The target is a DUF4406 domain-containing protein from Eubacteriales.

Target sequence: MKRPVYLAGSIAKDPNYRVKFVRAEAALRKKGYNVLNPALLPEGLTRAEYMRICISMIDVAAAVFALPDAGESAGAQVELAYCRYIGKPVVELEEDRA

Starting minibinder sequence: SLFEELKENKEALKEYFGLDDDASEEEIDALLDIVDAYSESGLELDLGMFAKMGVNRVSFTVNGKRVRFKYDPDTDKFKLKSVEPLQ

Predicted complex (target, then binder):
Amino acid sequence: MKRPVYLAGSIAKDPNYRVKFVRAEAALRKKGYNVLNPALLPEGLTRAEYMRICISMIDVAAAVFALPDAGESAGAQVELAYCRYIGKPVVELEEDRA
Amino acid sequence: SLFEELKENKEALKEYFGLDDDASEEEIDALLDIVDAYSESGLELDLGMFAKMGVNRVSFTVNGKRVRFKYDPDTDKFKLKSVEPLQ
């Protein structure tokens, strides 16, 4: 069983965030990755509760894939700073400006 | 596994990551760091996958380094652009 990867990105500032996360997850699964996708968490939790769950996902993940809008998300920036601190491999994805 | 093969074969490593023939030792070492970090998980990175996601730049953060790739439409490959220390 391959170790999972975690998706980091903006949810609050993107009304279509589910499409973005599902598309990224589908591409990764096609290549044999297991995916920990925070967009699938239930609504109604506090920021602290989401962060506690998401940090645990990052802990067990082999790597974190940062979606292009991760820089715009305070939660994702906390997650990426945590990754830098613990030495978690990070793959940053950037998209064309066009 | 593919990553274990890449660790043992520098020509395969260069081809997989789209490096030119004159890649520096620093660039090669950074790519080996990426391979080493992912080999224990059995992960297989396919840079072409990122183009299908609409991504034209990919950066790997590993071992205190940031390794950057940019999609080159002329060759339909991601090319290594830089290796820089993290701040």

All structures and binding outcomes here are computed predictions, so experiments might tell a different story.

## Variant 1: R57H

The binding outlook for R57H is likely neutral. Arg57, on the binder's first strand, makes a backbone-to-backbone hydrogen bond with the target's Glu94 and rests against that residue. Histidine does both as well. A backbone bond needs no particular side chain, which probably explains the tolerance. The starting design remains our template, the best design so far.

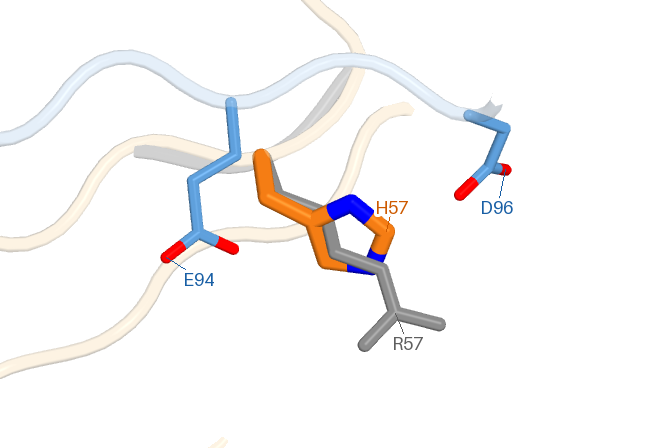
R57H beside the target's Glu94 and Asp96, with the old side chain in gray, the new one in orange and target residues in blue. Throughout, dashed lines are the polar contacts of just the one model drawn; some don't hold up in repeat predictions, and the text doesn't count them.

## Variant 2: F60A

Carrying F60A, the binder is predicted to hold the target more weakly than the template does. Phe60, further along the same strand, lays its ring against the target's Val91. Alanine only grazes that valine and its neighbor Val90. The binder's Thr61 gains a hydrogen bond to the backbone of target Val90, but this apparently cannot replace the lost hydrophobic packing. We keep phenylalanine.

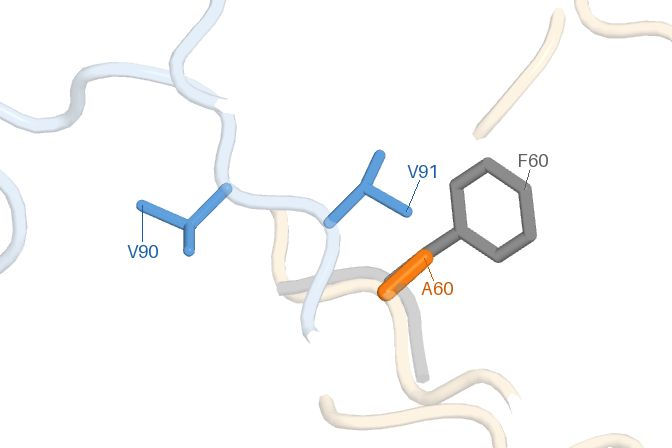
F60A with the target's Val90 and Val91.

## Variant 3: G42D

G42D is likely a wash for predicted binding. Gly42 sits in a binder loop and hardly reaches the target's Lys2. You might expect aspartate to pair with that lysine, but the contact stays marginal. Elsewhere, binder Asn56 gains contact with target Glu95, while binder Lys52 comes near the like-charged target Lys31. The template stays as it is.

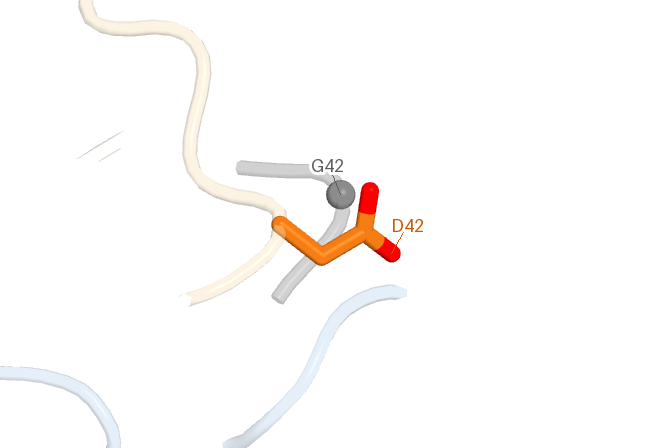
G42D, with no target residue close enough to be drawn.

## Variant 4: R66G

R66G yields a binder computed to be about equivalent to the template. Arg66, on the binder's second strand, forms a salt bridge with the target's Glu92, and glycine has no lasting contact with the target at all. So this bridge seems to contribute little, perhaps because water competes well for both charges. With nothing gained, arginine stays.

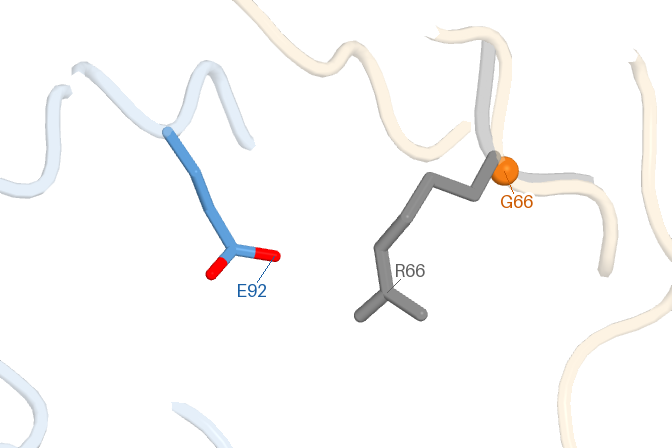
R66G with the target's Glu92.

## Variant 5: F50K

With F50K, predicted affinity goes down. Phe50 projects from the binder's fourth helix onto a hydrophobic cluster formed by the target's Phe65, Val91 and Leu93. With lysine there, the binder cannot be placed reliably on the target, so we have no new contacts to read. The cost of burying a charge among nonpolar side chains is a plausible cause. We drop the edit.

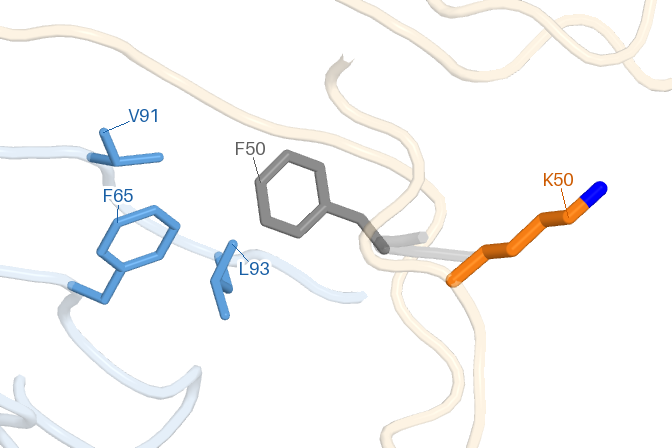
F50K with the target's Phe65, Val91 and Leu93.

## Variant 6: F60I

For F60I, the predicted effect on binding is neutral. Isoleucine preserves the contact that the binder's Phe60 makes with target Val91, and binder Leu45 now settles against target Phe65 and Val91. Set this beside the alanine result, and the position seems to need hydrophobic bulk, though not necessarily a ring. The template is unchanged.

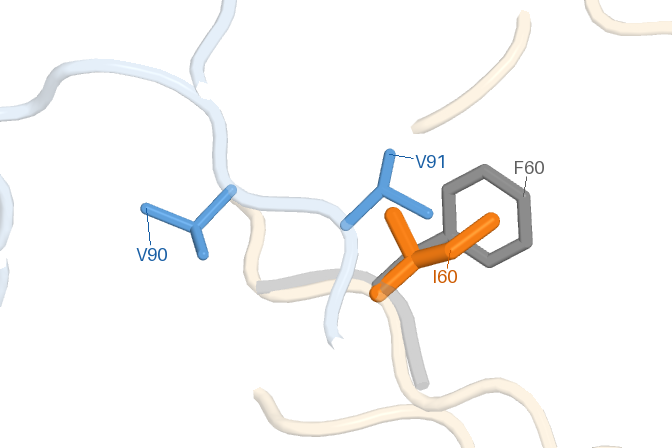
F60I beside the target's Val90 and Val91.

## Variant 7: D46A

With D46A, the modelled interaction is far weaker than the template's. Asp46, in the loop before the binder's fourth helix, lies against the target's Lys31 and forms a salt bridge with it. Alanine cannot pair with a charge, and no trustworthy arrangement of the complex emerges. The bridge may be an anchor, or aspartate may also help shape the loop; this variant cannot separate the two. Asp46 stays.

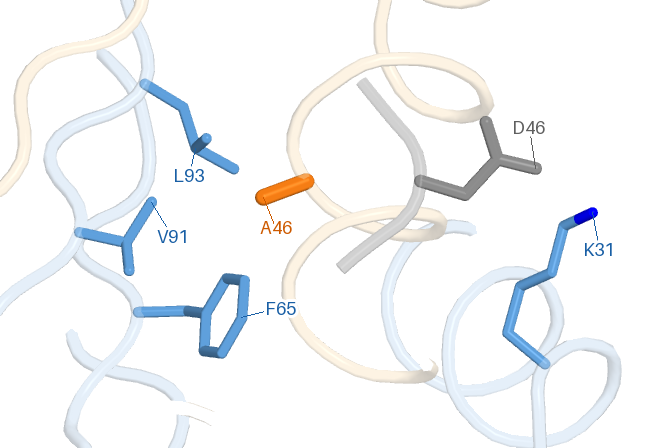
D46A laid onto the template's pose, with the target's Lys31, Phe65, Val91 and Leu93.

## Variant 8: T61V

T61V is predicted to be an improvement. Thr61, on the binder's first strand, touches the target's Val90 and shares a backbone hydrogen bond with it. Valine keeps both and adds contact with target Glu92. Swapping a hydroxyl for a methyl preserves the branched shape that strands favor, and probably suits the nonpolar neighbor better.

Further along, binder Asn56 picks up target Glu95, and binder Arg57 trades its packing against target Glu94 for a salt bridge with target Asp96. These shifts may help too. We carry T61V forward in the new template.

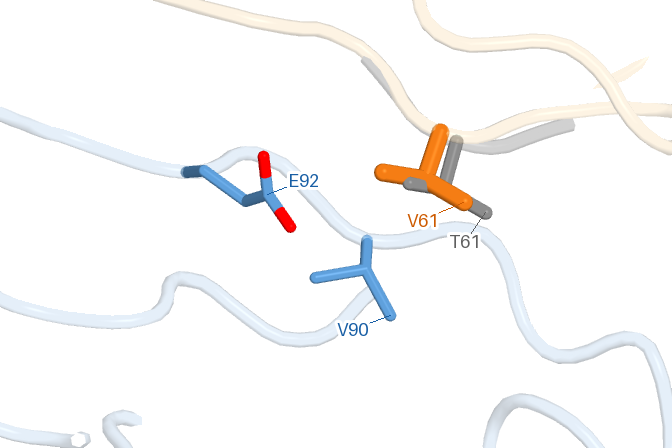
T61V with the target's Val90 and Glu92.

## Variant 9: V61M

V61M, applied to this new template, is expected to give a looser binder. Methionine retains valine's backbone bond and its contacts with target Val90 and Glu92, and even reaches target Arg84. Binder Arg57 also regains its packing against target Glu94. The contacts alone don't explain the loss, though a flexible side chain may support the strand less well than a branched one. We keep valine.

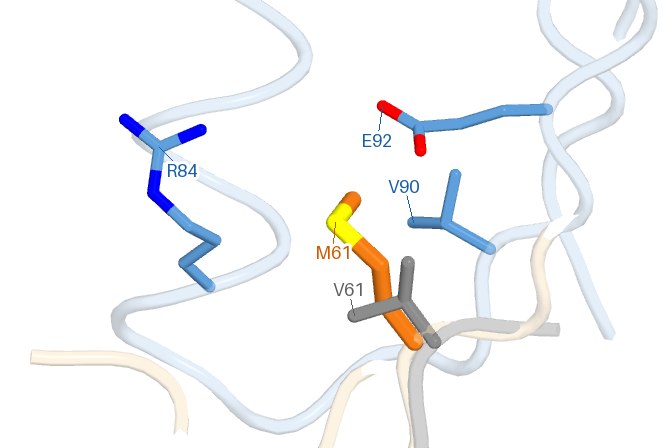
V61M with the target's Arg84, Val90 and Glu92.

## Variant 10: A37R

For A37R, computed affinity falls. Ala37, on the binder's third helix, just brushes the target's Pro89. Arginine makes fuller contact with that proline and donates a hydrogen bond to the backbone of target Gly87. Why the decline, then? The contacts don't tell us, but confining a long, charged side chain here may cost more than it returns. Alanine stays.

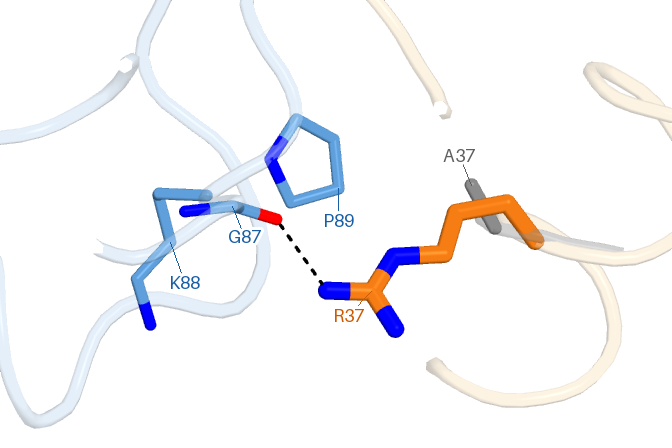
A37R with the target's Gly87, Lys88 and Pro89.

## Variant 11: V58R

The predicted binding outlook for V58R is strongly negative. Val58, on the binder's first strand, sits against the target's Leu93. Arginine touches both that leucine and target Val91, bringing a charged residue onto a hydrophobic patch. Among the surrounding changes, binder Phe50 exchanges target Val91 for Leu28, and binder Leu43 loses target Ala62. That suggests a poor fit that disturbs its neighbors, and we leave the edit behind.

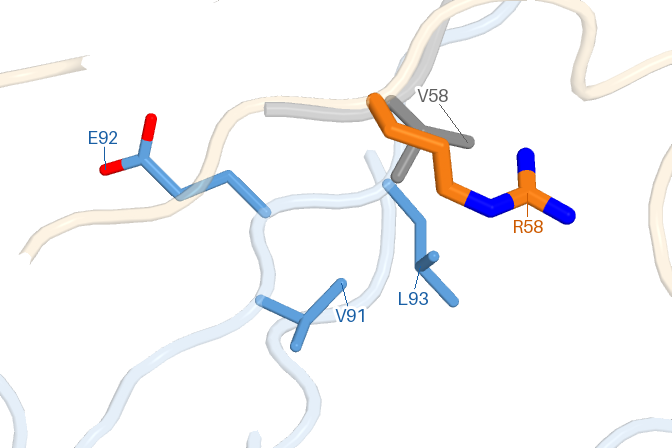
V58R with the target's Val91, Glu92 and Leu93.

## Variant 12: E44L

Carrying E44L, the binder forms a weaker predicted interaction than the template. Glu44, in a binder loop, has a backbone hydrogen bond to the target's Tyr33 and, in this template, a salt bridge with target Lys2. Leucine keeps only the hydrogen bond. We should be careful about blaming the bridge, because the edit also puts a greasy side chain where a polar one may be preferred. Glutamate stays.

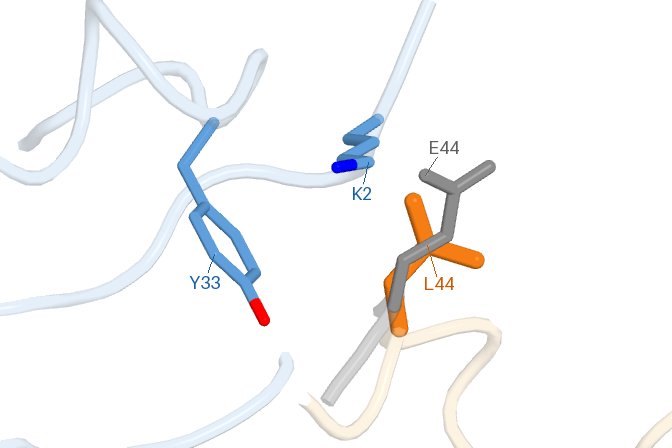
E44L with the target's Lys2 and Tyr33.

## Variant 13: A37I

A37I comes out as a wash in the predictions. Isoleucine turns the faint touch between binder Ala37 and target Pro89 into proper packing, with no evident benefit. This helix position apparently accommodates a larger nonpolar group more readily than it does arginine. We continue with alanine.

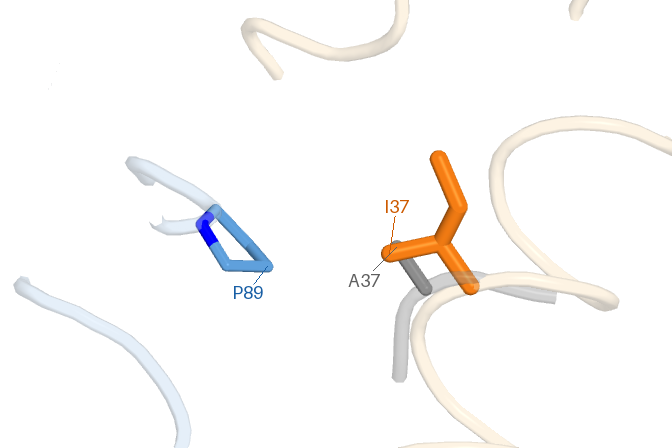
A37I beside the target's Pro89.

## Variant 14: F50H

F50H yields a binder that is modelled as looser. Histidine still meets the target's Phe65 and Leu93, but misses Val91. Binder Met53 gains contact with target Leu93, while binder Tyr38 loses target Pro89 and Val91, and binder Leu43 loses target Val5. A smaller, more polar ring seems to fill this hydrophobic site poorly, with effects that spread across the interface. The template keeps Phe50.

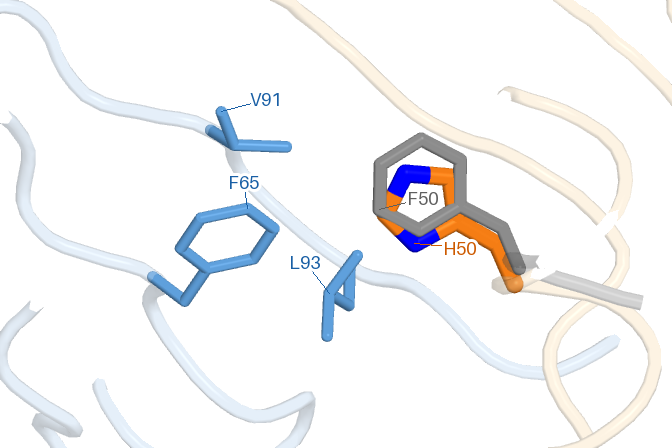
F50H with the target's Phe65, Val91 and Leu93.

## Variant 15: F50A

With F50A, expected affinity is down. Where the phenylalanine ring spans the target's Phe65, Val91 and Leu93, alanine only skims Leu93. Binder Met53 again picks up that leucine, and binder Leu43 loses target Ala62. Since alanine adds no polar group, we can infer that size matters here as well. The edit is set aside.

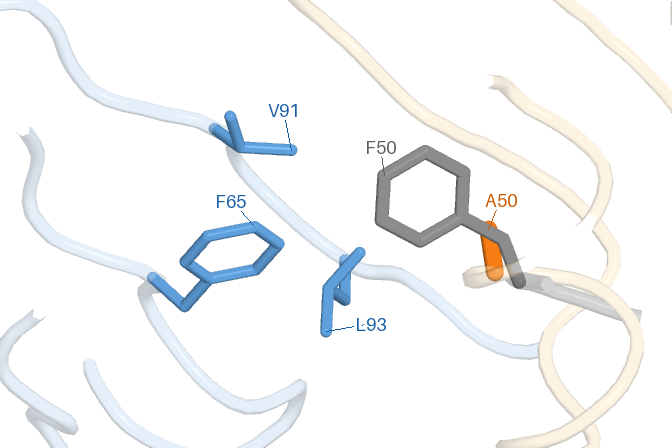
F50A beside the target's Phe65, Val91 and Leu93.

## Variant 16: F50Q

For F50Q, the computed binding outlook is sharply negative. Glutamine holds on to the target's Leu93 but gives up Phe65 and Val91. Among other shifts, binder Met53 once more contacts target Leu93, and binder Lys52 approaches the like-charged target Lys30. An amide needs hydrogen-bond partners, which these nonpolar target side chains cannot offer, so it probably adds a burial cost to the lost packing. Phenylalanine stays.

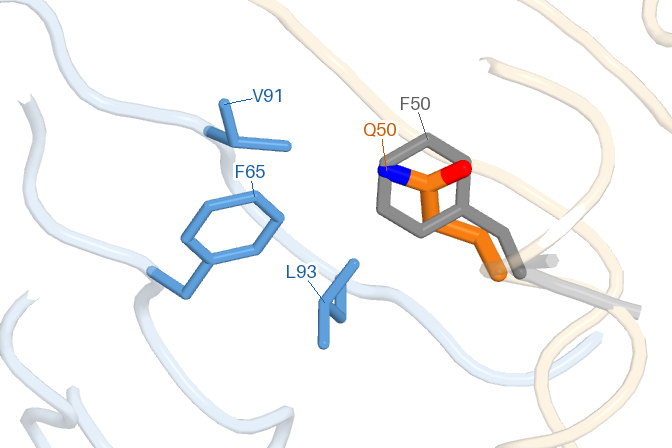
F50Q with the target's Phe65, Val91 and Leu93.

## Variant 17: V58S

With V58S, the binder's predicted grip is far weaker than the template's. Serine gives up valine's packing against target Leu93, making only glancing contact there and at Glu92. Binder Phe50 loses target Val91, and binder Met53 loses target Ala27. New polar links do appear: a hydrogen bond from binder Ser59 to target Glu92, and a salt bridge from binder Arg68 to target Glu94. They apparently cannot replace the hydrophobic fit, so we keep valine.

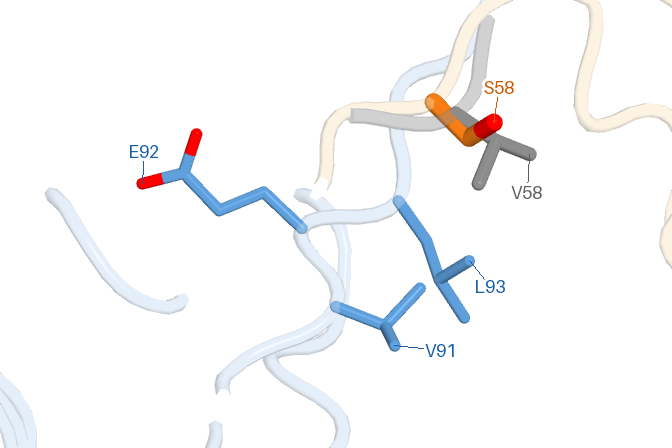
V58S with the target's Val91, Glu92 and Leu93.

## Variant 18: E44K

E44K is predicted to make little difference. Like leucine at this loop position, lysine keeps the backbone hydrogen bond to target Tyr33 and loses the salt bridge with target Lys2. The missing bridge therefore seems insufficient to explain leucine's setback. More likely, the position prefers a water-friendly side chain, and either charge will do. The template keeps Glu44.

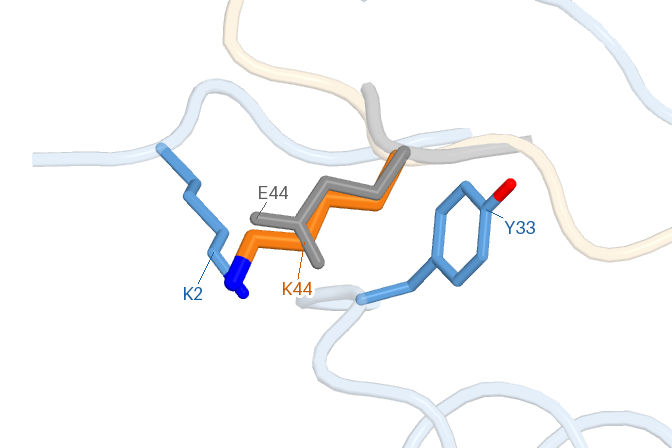
E44K beside the target's Lys2 and Tyr33.

## Variant 19: V55F

V55F, applied to the template, yields a binder predicted to be tighter. Val55, in the loop leading into the binder's first strand, contacts only the target's Leu93. Phenylalanine keeps that contact and extends to target Pro68 and Glu94. The broad ring probably enlarges the hydrophobic interface by covering surface that valine cannot reach. We carry V55F forward.

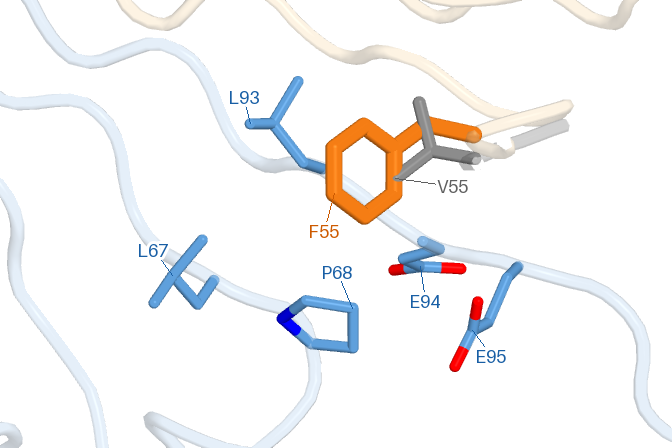
V55F with the target's Leu67, Pro68, Leu93, Glu94 and Glu95.

## What this target wants

The best design overall is T61V+V55F, and its predicted binding is far better than that of the starting design.

Final sequence: SLFEELKENKEALKEYFGLDDDASEEEIDALLDIVDAYSESGLELDLGMFAKMGFNRVSFVVNGKRVRFKYDPDTDKFKLKSVEPLQ

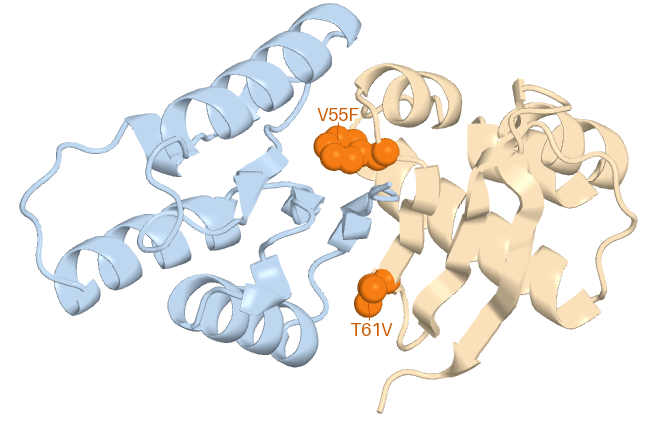
The whole final complex, with the target in pale blue, the binder in pale orange and the side chains changed by T61V+V55F as orange spheres.

So what do the predictions favor? First, a binder strand that pairs with the target's strand. In the confidently modelled final complex, binder Asn56, Arg57, Ser59 and Val61 make backbone hydrogen bonds along target Glu94, Glu92 and Val90. At binder position 61, compact, nonpolar valine does better than either threonine or methionine.

Second, they favor hydrophobic cover over the target's Phe65, Val91 and Leu93. On the binder, that means phenylalanine at 50, valine at 58, a bulky nonpolar residue such as phenylalanine or isoleucine at 60, and phenylalanine at 55 to reach target Pro68. The binder's Tyr38, Leu43, Met49 and Met53 add packing around this core, although no variant tests them directly.

Third, they distinguish among charged residues. Binder Asp46, opposite target Lys31, is the one to preserve. Binder Arg66 appears dispensable, position 57 accepts histidine in the starting design, and position 44 takes glutamate or lysine but fares worse with leucine.

Finally, the predictions argue against small, polar or charged replacements at binder positions 50 and 58, alanine at 46 or 60, and arginine at 37. Extra contacts alone do not reliably help. The favored designs keep the strand pairing and Asp46 intact, and add well-fitting nonpolar side chains at the edges of the hydrophobic core.